The target is the PIN domain-containing protein from Hyphomicrobiales, and the binder is a nanobody; residues are numbered sequentially along each chain.

Target sequence: MRLLLDTHVAIWTLTAPSRVAPHVFESIGDADNTVLVSAVAVWEIAIKHRLGRPDGPPFSGNEAIGHFQTAGFSLLDVTAGHAAMVERLPPIHADPFDRLMLAQAIMENLQLVTYDRHLARYDVALLTWS
Starting nanobody sequence: QVQLVESGGGLVQAGGSLRLSCAVSGRIFSRFLMGWFRQAPGKEREFVATIRWGGDDTLYADSVKGRFTISRDTAKNMVFLQMNSLKIEDTALYYCAVALTFLPSLLTRPEYYAYWGQGTQVTVSS

Computed backbone of the complex, before any changes:
């Protein structure tokens, strides 16, 4: 399988694995699966870490890159085509980070790993446990 | 679920060697890490070593570097700890466990491990 982790799942997998269902965590740990983290997730981490809120990411964007690579995850770049695809998504919700990662998952045929069951309303392959 | 059983402990003279084994029931996924910890009477569980199941990445506590070697055999579903140049202070109950984190800074912390075995006693005598 080719898995794209949303930002929360990527952070939880590293720091709070109990928040990830066992079967999802096992899929992430299986080297037969390609595990991808988008540059969008790194961008979200960088913005939220700089804000300094108590519930924000526990590391900077640069630290996140290193942590994801050490975990054996691959980074997925954002292309102009990914950005343009966002316009074709139905207007179900407004989160720009989610919408860009959804566009990437659709265009690259990735299974999006998320806790947000509402993303099932998009025409995208999901791995969720909510 | 994963179950772990340690073996190979015993009484050994200081300077001697001992090899611990950890038999794994169940599947360990390739990105996961396996670890050895030890606990002396009245002390907290102490990190010894960790190894990636599907690779060669290792991490050792400073107190055992150069003396202990962690290894695994995925075909036999086993993890090993070769302990050489044993010291009296290596006396402890030794445990294996599965890491529930991919962060190197958390791999030394026992709260990020699960499926703990029952342990095997190592006693080093003068």
């Amino acid at each position: 399988m080719r898995l794209l982790l949303d930002t929360h799942v990527a952070i939880w997998t590293l720091t709070a694995p109990s928040r990830v269902a066992p079967h999802v965590f096992e899929s992430i740990g299986d080297a037969d699966n390609t595990v991808l983290v988008s540059a969008v997730a790194v961008w979200e981490i960088a913005i939220k870490h700089r804000l300094g809120r108590p519930d924000g990411p526990p590391f900077s964007g640069n630290e996140a890159i290193g942590h994801f690579q050490t975990a054996g995850f691959s980074l997925l770049d954002v292309t102009a085509g990914h950005a343009a695809m966002v316009e074709r998504l139905p207007p179900i919700h407004a989160d720009p980070f989610d919408r860009l990662m959804l566009a990437q998952a659709i265009m690259e045929n990735l299974q999006l790993v998320t806790y947000d069951r509402h993303l099932a309303r998009y025409d995208v392959a999901l791995l969720t446990w909510s | 679920q994963v179950q772990l059983v340690e073996s190979g402990g015993g009484l050994v003279q200081a300077g001697g060697s001992l090899r611990l084994s950890c038999a794994v029931s169940g599947r360990i996924f390739s990105r996961f890490l396996m670890g050895w910890f030890r606990q002396a009477p009245g002390k907290e569980r102490e990190f010894v070593a960790t190894i990636r199941w599907g690779g060669d990445d290792t991490l050792y506590a400073d107190s055992v570097k150069g003396r202990f070697t962690i290894s695994r055999d995925t075909a036999k579903n086993m993890v090993f700890l070769q302990m050489n140049s044993l010291k009296i202070e290596d006396t402890a109950l030794y445990y294996c466990a599965v890491a529930l984190t991919f962060l190197p800074s958390l791999l030394t912390r026992p709260e990020y491990y699960a499926y703990w075995g029952q342990g095997t006693q190592v006693t080093v005598s003068s």

Nothing here has been measured in a laboratory: the structures are computed, and each effect is called from how a structure prediction model rates the interface.

Trial 1 applies L100R/P104I to the starting nanobody, the first working design. Both residues sit in the third CDR loop. L100 makes only slight contact with the target's P17 and F25, while P104 rests against the target's T70. L100R/P104I, when placed in the working design, is predicted to shift binding to the target favorably, and by a large margin. Both mutations are carried forward. The side chain of R100 now hydrogen-bonds to the backbone of the target's P17 and V20 and lies against P17 and F25, whereas I104 keeps only a slight contact with T70. Nearby, the binder's T101 and F102 also gain hydrogen bonds to the T13 backbone. A likely reason is that arginine is long and polar enough to use exposed backbone that leucine cannot, although the two mutations are not separated.

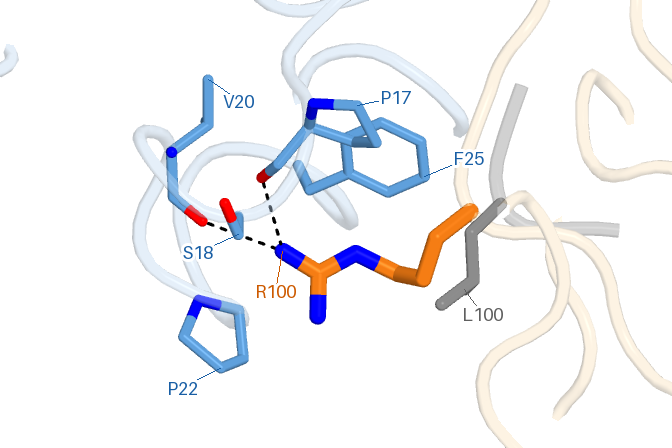
Close-up of L100R, with the old side chain in gray, the new one in orange and the target's P17, S18, V20, P22 and F25 in blue. In every panel, a dashed line is a polar contact in that particular model; only those that persist from model to model count as bonds in the text.

Trial 2 tests F32L/L33N/D56G. F32, in the first CDR loop, lies against the target's F25, E26 and G29. L33, beside it, and D56, in the second CDR loop, have no steady contact with the target. Note re F32L/L33N/D56G: it is predicted to weaken affinity for the target severely, and the working design stays as it is. None of the three new residues is placed confidently, so no new contacts can be read. Leucine lacks the aromatic ring that phenylalanine sets against F25, which may contribute, but the trial cannot divide the loss among the three.

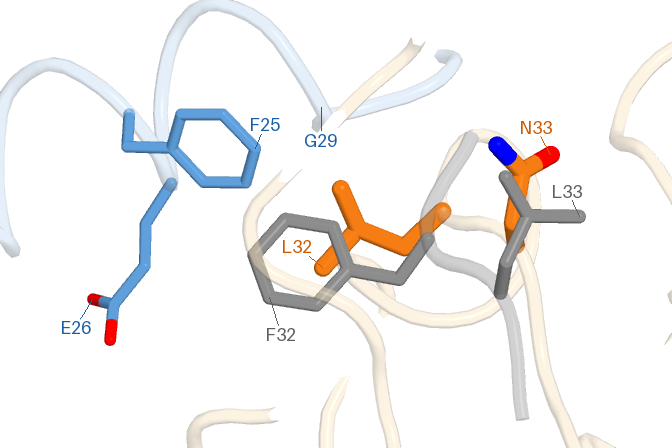
Close-up of F32L and L33N, with the target's F25, E26 and G29.

Trial 3 combines F32Y/R100W/F102V. F32 has the contacts just described, and R100 has its hydrogen bonds to the P17 and V20 backbone. F102, in the third CDR loop, bonds to T13 backbone to backbone, and its ring reaches the target's T13, F25, I28, G29, A71 and F73. Of the two, the working design and the F32Y/R100W/F102V variant, the better predicted binder of the target is the working design, by a wide gap. It therefore remains the basis for what follows. The model is not confident where any of the three new side chains goes. Valine is much smaller than phenylalanine and would probably fill less of the space F102 occupies, though the other two mutations may matter as much.

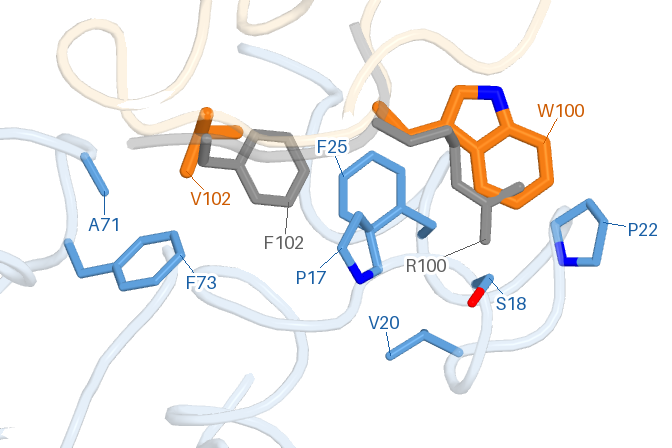
Close-up of F102V and R100W, with the target's P17, S18, V20, P22, F25, A71 and F73.

Trial 4 pairs F32M with D57L. F32 again starts from its contacts with F25, E26 and G29, while D57, in the second CDR loop, only grazes the target's T70. The verdict on F32M/D57L is strongly reduced predicted binding, and neither mutation is kept. M32 and L57 both end without steady target contact. Around them, the binder's F29 picks up F25 and I104 settles more firmly on T70, but S30 and T101 lose backbone hydrogen bonds to G29 and T13, and R31 loses V35. The likeliest reading is that flexible, non-aromatic methionine does not replace the phenylalanine ring, with D57L as a possible contributor.

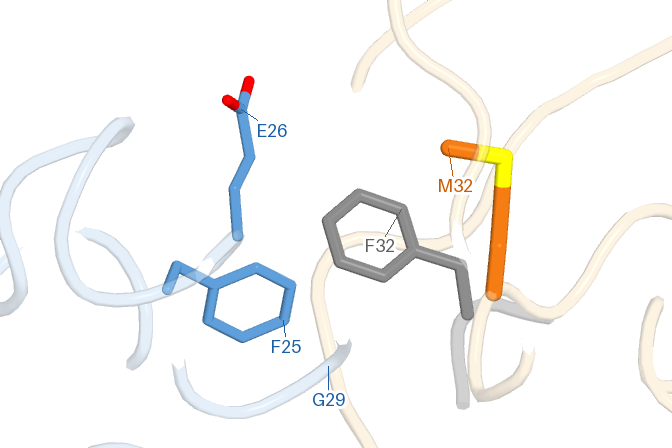
Close-up of F32M, with the target's F25, E26 and G29.

Trial 5 introduces L33Y/D57L/T108V. L33 has no steady contact with the target, D57 makes its slight contact with T70, and T108, in the third CDR loop, touches nothing on the target steadily. L33Y/D57L/T108V, when placed in the working design, is predicted to shift binding to the target favorably, by a plain margin. All three mutations join L100R/P104I in the working design. The new contacts are modest: Y33 and L57 each brush T70, and V108 still has no steady contact. Some contacts are even lost, including the T101 hydrogen bond to the T13 backbone and those of L103 with T70 and L106 with T15. The contacts therefore do not explain the gain, and it belongs to the three mutations jointly.

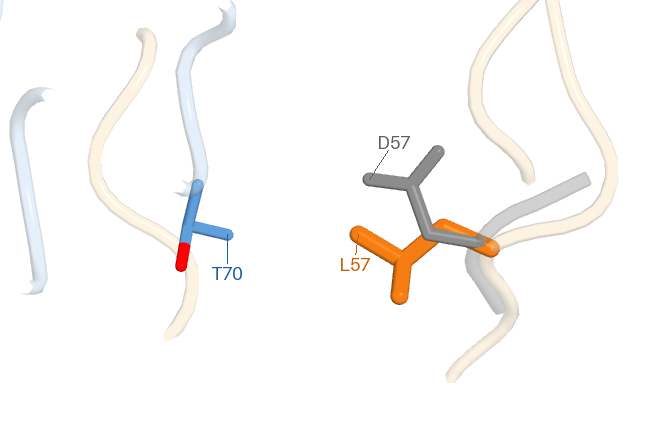
Close-up of D57L, with the target's T70.

Trial 6 makes F32Y/Y33R/L57D, the last of which restores the starting residue. F32 lies against F25, E26 and G29; Y33 and L57 both touch T70 only slightly. Note re F32Y/Y33R/L57D: it is predicted to weaken affinity for the target, plainly though not drastically. The working design is kept. Y32 holds on to F25 and G29 but loses E26, R33 still just reaches T70, and D57 has no steady contact. Tyrosine adds a polar hydroxyl to a ring that otherwise sits against F25, a possible small cost, but the other two mutations could equally account for the drop.

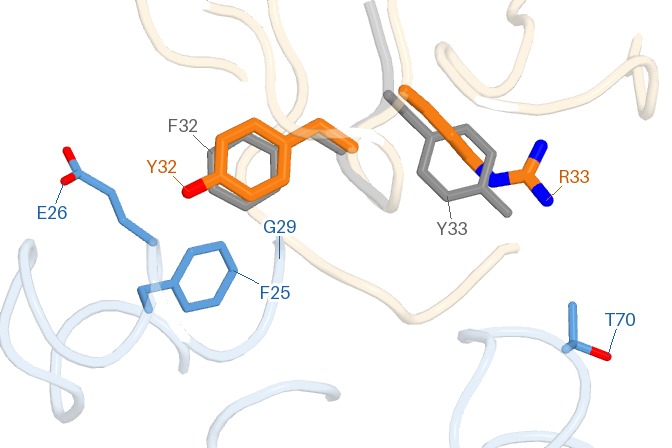
Close-up of F32Y and Y33R, with the target's F25, E26, G29 and T70.

Trial 7 changes two neighbors in the third CDR loop, T101I/F102D. The side chain of T101 hydrogen-bonds to the L14 backbone, and F102 places its ring among T13, F25, I28, G29, A71 and F73 while its own backbone bonds to T13. Of the two, the working design and the T101I/F102D variant, the better predicted binder of the target is the working design, by far. Neither mutation is carried forward. Neither I101 nor D102 has a confident position. Aspartate is small and charged, a poor stand-in for a ring amid largely nonpolar contacts, and isoleucine has no hydroxyl to hydrogen-bond. Either change could be responsible.

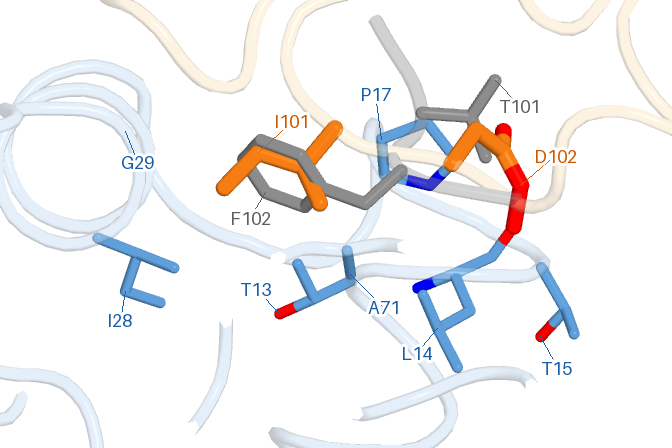
Close-up of F102D and T101I, with the target's T13, L14, T15, P17, I28, G29 and A71.

Trial 8 makes F29L/R52N/R100G, one mutation in each CDR loop. F29 lies against the target's E26, G29 and D30. The side chain of R52 hydrogen-bonds to the T70 backbone, and that of R100 to the P17 and V20 backbone. The verdict on F29L/R52N/R100G is greatly reduced predicted binding, so the working design stands. All three new residues lack a confident placement. Glycine has no side chain with which to replace the hydrogen bonds of R100, which probably accounts for part of the loss; the shares of F29L and R52N remain unknown.

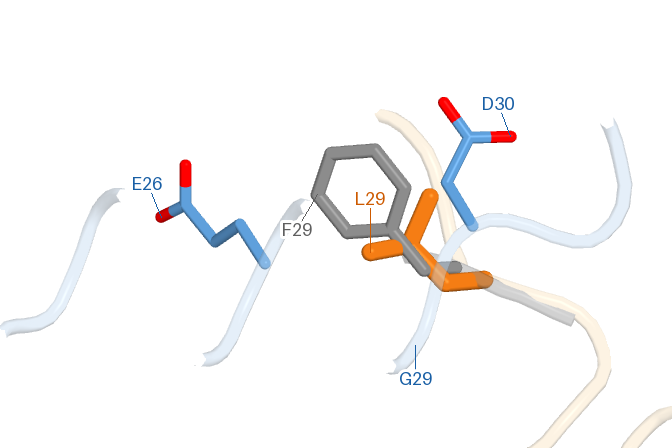
Close-up of F29L, with the target's E26, G29 and D30.

Trial 9 replaces two arginines, R31G/R100T. R31, in the first CDR loop, is the binder's most connected residue: its side chain hydrogen-bonds to the backbone of I28, D30, N33 and G72, its own backbone bonds to that of G29, and it lies against G29, V35, G72 and F73. R100 has its bonds to P17 and V20. R31G/R100T, when placed in the working design, is predicted to shift binding to the target unfavorably, and heavily so. The working design is unchanged. Neither G31 nor T100 is confidently placed. Glycine has no side chain and threonine only a short one, so neither is likely to reach what the arginine did.

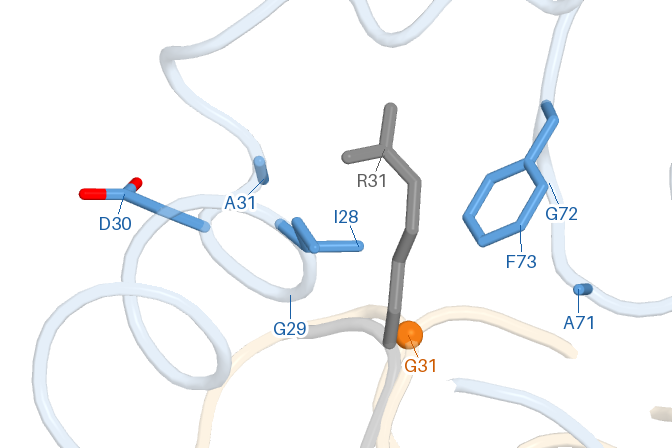
Close-up of R31G, with the target's I28, G29, D30, A31, A71, G72 and F73.

Trial 10 tries F29M/Y33V/L103M. F29 covers E26, G29 and D30, Y33 has its faint contact with T70, and L103, in the third CDR loop, lies against the target's L14 and H67. Note re F29M/Y33V/L103M: it is predicted to weaken affinity for the target to a plain degree, and none of it is kept. Yet M29 touches the same three residues as before, and M103 keeps L14 and H67 while adding F59. Only V33 loses contact, and that contact was slight. The contacts offer no clear explanation.

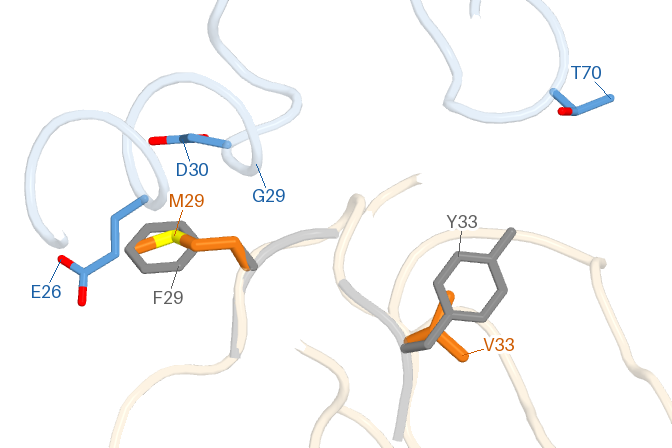
Close-up of F29M and Y33V, with the target's E26, G29, D30 and T70.

Trial 11 makes F32L/V108T, the second mutation restoring the starting residue. F32 again begins against F25, E26 and G29, and V108 has no steady target contact. Of the two, the working design and the F32L/V108T variant, the better predicted binder of the target is the working design, by a plain margin. It goes forward unaltered. L32 keeps F25 and G29 but not E26, and T108 remains without steady contact. Elsewhere the binder's R27 gains a salt bridge with D32, and R52 a hydrogen bond to the A71 backbone, yet these do not offset the loss. The missing aromatic ring at 32 is a plausible cause, with V108T not excluded.

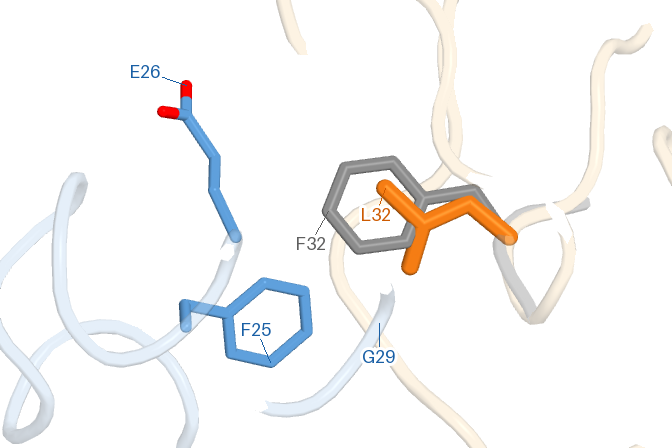
Close-up of F32L, with the target's F25, E26 and G29.

Trial 12 makes S30D/L57F. S30, in the first CDR loop, bonds backbone to backbone with the target's G29 and rests on A31; L57 just reaches T70. The verdict on S30D/L57F is essentially unchanged predicted binding, and the working design is retained without the pair. D30 of the binder keeps both the G29 bond and the A31 contact, while F57 loses its slight hold on T70. Because the bond at position 30 comes from the backbone, it probably depends little on the side chain, which fits the flat result.

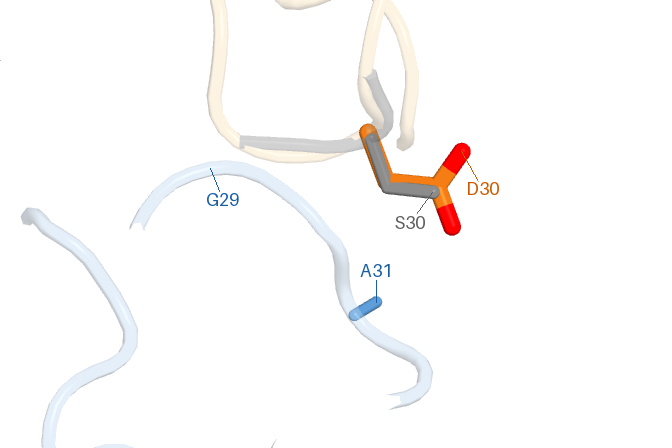
Close-up of S30D, with the target's G29 and A31.

Trial 13 combines R27N/L103Y/Y112M. R27, in the first CDR loop, forms a salt bridge with the target's D30. L103 lies against L14 and H67. Y112, in the third CDR loop, hydrogen-bonds through its side chain to the T15 backbone and rests on P17. R27N/L103Y/Y112M, when placed in the working design, is predicted to shift binding to the target unfavorably, by a large amount, and is not adopted. Y103 actually gains contacts, reaching T15 and F59 and hydrogen-bonding to H67. N27, however, has no steady contact, and M112 keeps only P17. The lost salt bridge and hydrogen bond probably outweigh what tyrosine adds, though its bulk may also do harm.

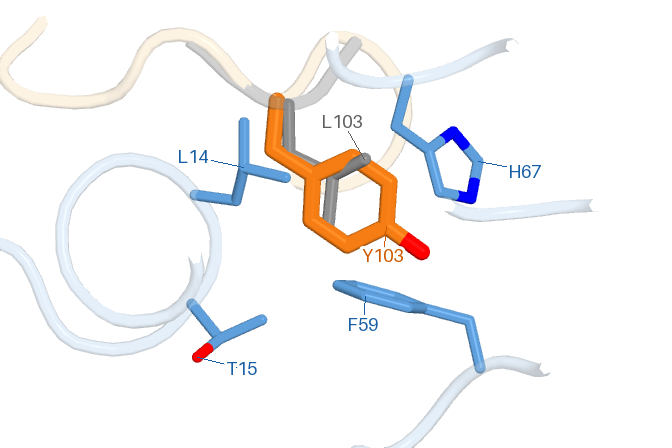
Close-up of L103Y, with the target's L14, T15, F59 and H67.

Trial 14 makes L103P/L106A, both in the third CDR loop. L103 lies against L14 and H67, and L106 has a slight contact with L14 and T15. Note re L103P/L106A: it is predicted to weaken affinity for the target drastically, leaving the working design in place. Neither P103 nor A106 is positioned with confidence. Proline restricts the backbone and may disturb the loop, while alanine offers less nonpolar surface than leucine; the trial does not show which matters more.

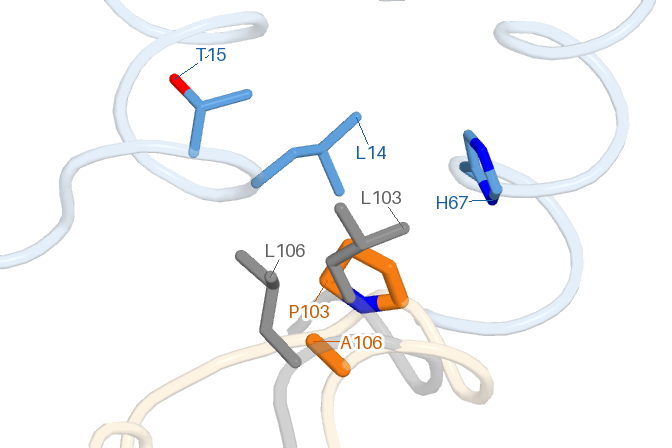
Close-up of L103P and L106A, with the target's L14, T15 and H67.

Trial 15 makes R31H/R100W. The two arginines start with the hydrogen bonds described in trial 9, R31 to I28, D30, N33 and G72 and R100 to P17 and V20. Of the two, the working design and the R31H/R100W variant, the better predicted binder of the target is the working design, with a large difference. Both arginines therefore stay. H31 keeps the backbone bond to G29 and touches G29 and A31, but none of the side-chain hydrogen bonds survives. W100 turns to P22, F25 and E26 and makes no hydrogen bond. The aromatic contact gained probably does not repay the polar contacts lost at the two positions.

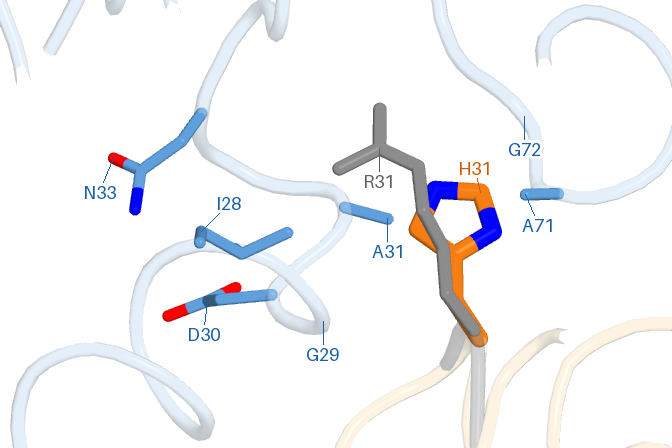
Close-up of R31H, with the target's I28, G29, D30, A31, N33, A71 and G72.

Trial 16 makes R31S/T101S. R31 has the same broad set of contacts, and the side chain of T101 bonds to the L14 backbone. The verdict on R31S/T101S is severely reduced predicted binding, and the working design does not change. Neither serine has a confident position. Serine retains a hydroxyl at 101 but is far shorter than arginine at 31, so R31S is the likelier source of the loss, though the pair is not separated.

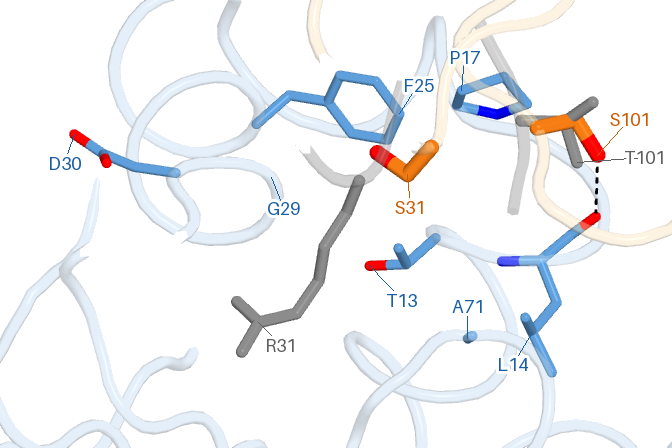
Close-up of R31S and T101S, with the target's T13, L14, P17, F25, G29, D30 and A71.

The best design overall is the working design set in trial 5, which carries L33Y, D57L, L100R, P104I and T108V. It is predicted to bind the target far better than the starting nanobody does.

Final nanobody sequence: QVQLVESGGGLVQAGGSLRLSCAVSGRIFSRFYMGWFRQAPGKEREFVATIRWGGDLTLYADSVKGRFTISRDTAKNMVFLQMNSLKIEDTALYYCAVARTFLISLLVRPEYYAYWGQGTQVTVSS

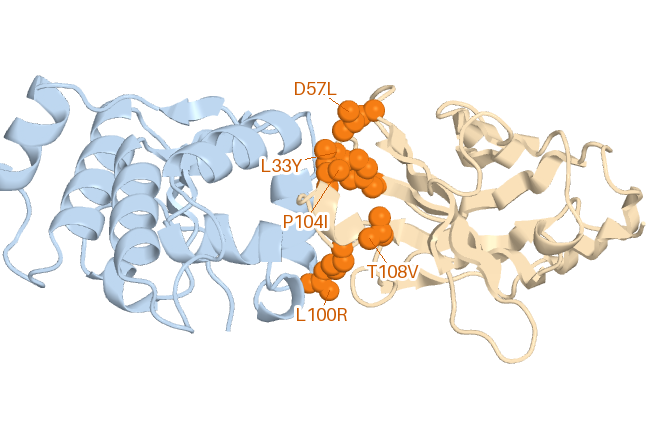
The whole final complex, with the target in pale blue, the binder in pale orange and the side chains that differ from the start as orange spheres.

For this target, the predictions favor a binder that combines long polar side chains with a few well-placed nonpolar ones. Much of the target's contribution is backbone, and arginines reach it at three binder positions: R31 at I28, D30, N33 and G72, R52 at T70, and R100 at P17 and V20. Glycine, histidine and serine at 31, and tryptophan, glycine and threonine at 100, all appear in variants predicted to be far worse, always alongside other mutations. Short or purely aromatic replacements there are best avoided. R27 suits the acidic D30, and its one replacement, asparagine, also falls in a heavily weakened combination.

Between these polar anchors, F32 and F102 supply aromatic rings around F25 and G29. Leucine, methionine and tyrosine at 32 all come with weaker predicted binding, as do valine and aspartate at 102, so phenylalanine is the safer choice at both, even though no trial tests either alone. F29 also seems worth keeping, on thinner evidence. Position 103 favors leucine against L14 and H67; methionine, tyrosine and proline all occur in weaker variants, and extra contacts there bring no predicted gain. T101 and Y112 are best left able to hydrogen-bond to the backbone of L14 and T15.

Position 30 appears more tolerant, since its bond to G29 is made by the backbone. Positions 33, 57 and 108 touch the target slightly or not at all, yet changing them together accompanies a predicted improvement, so the edge of the interface deserves exploration even where contacts give little guidance.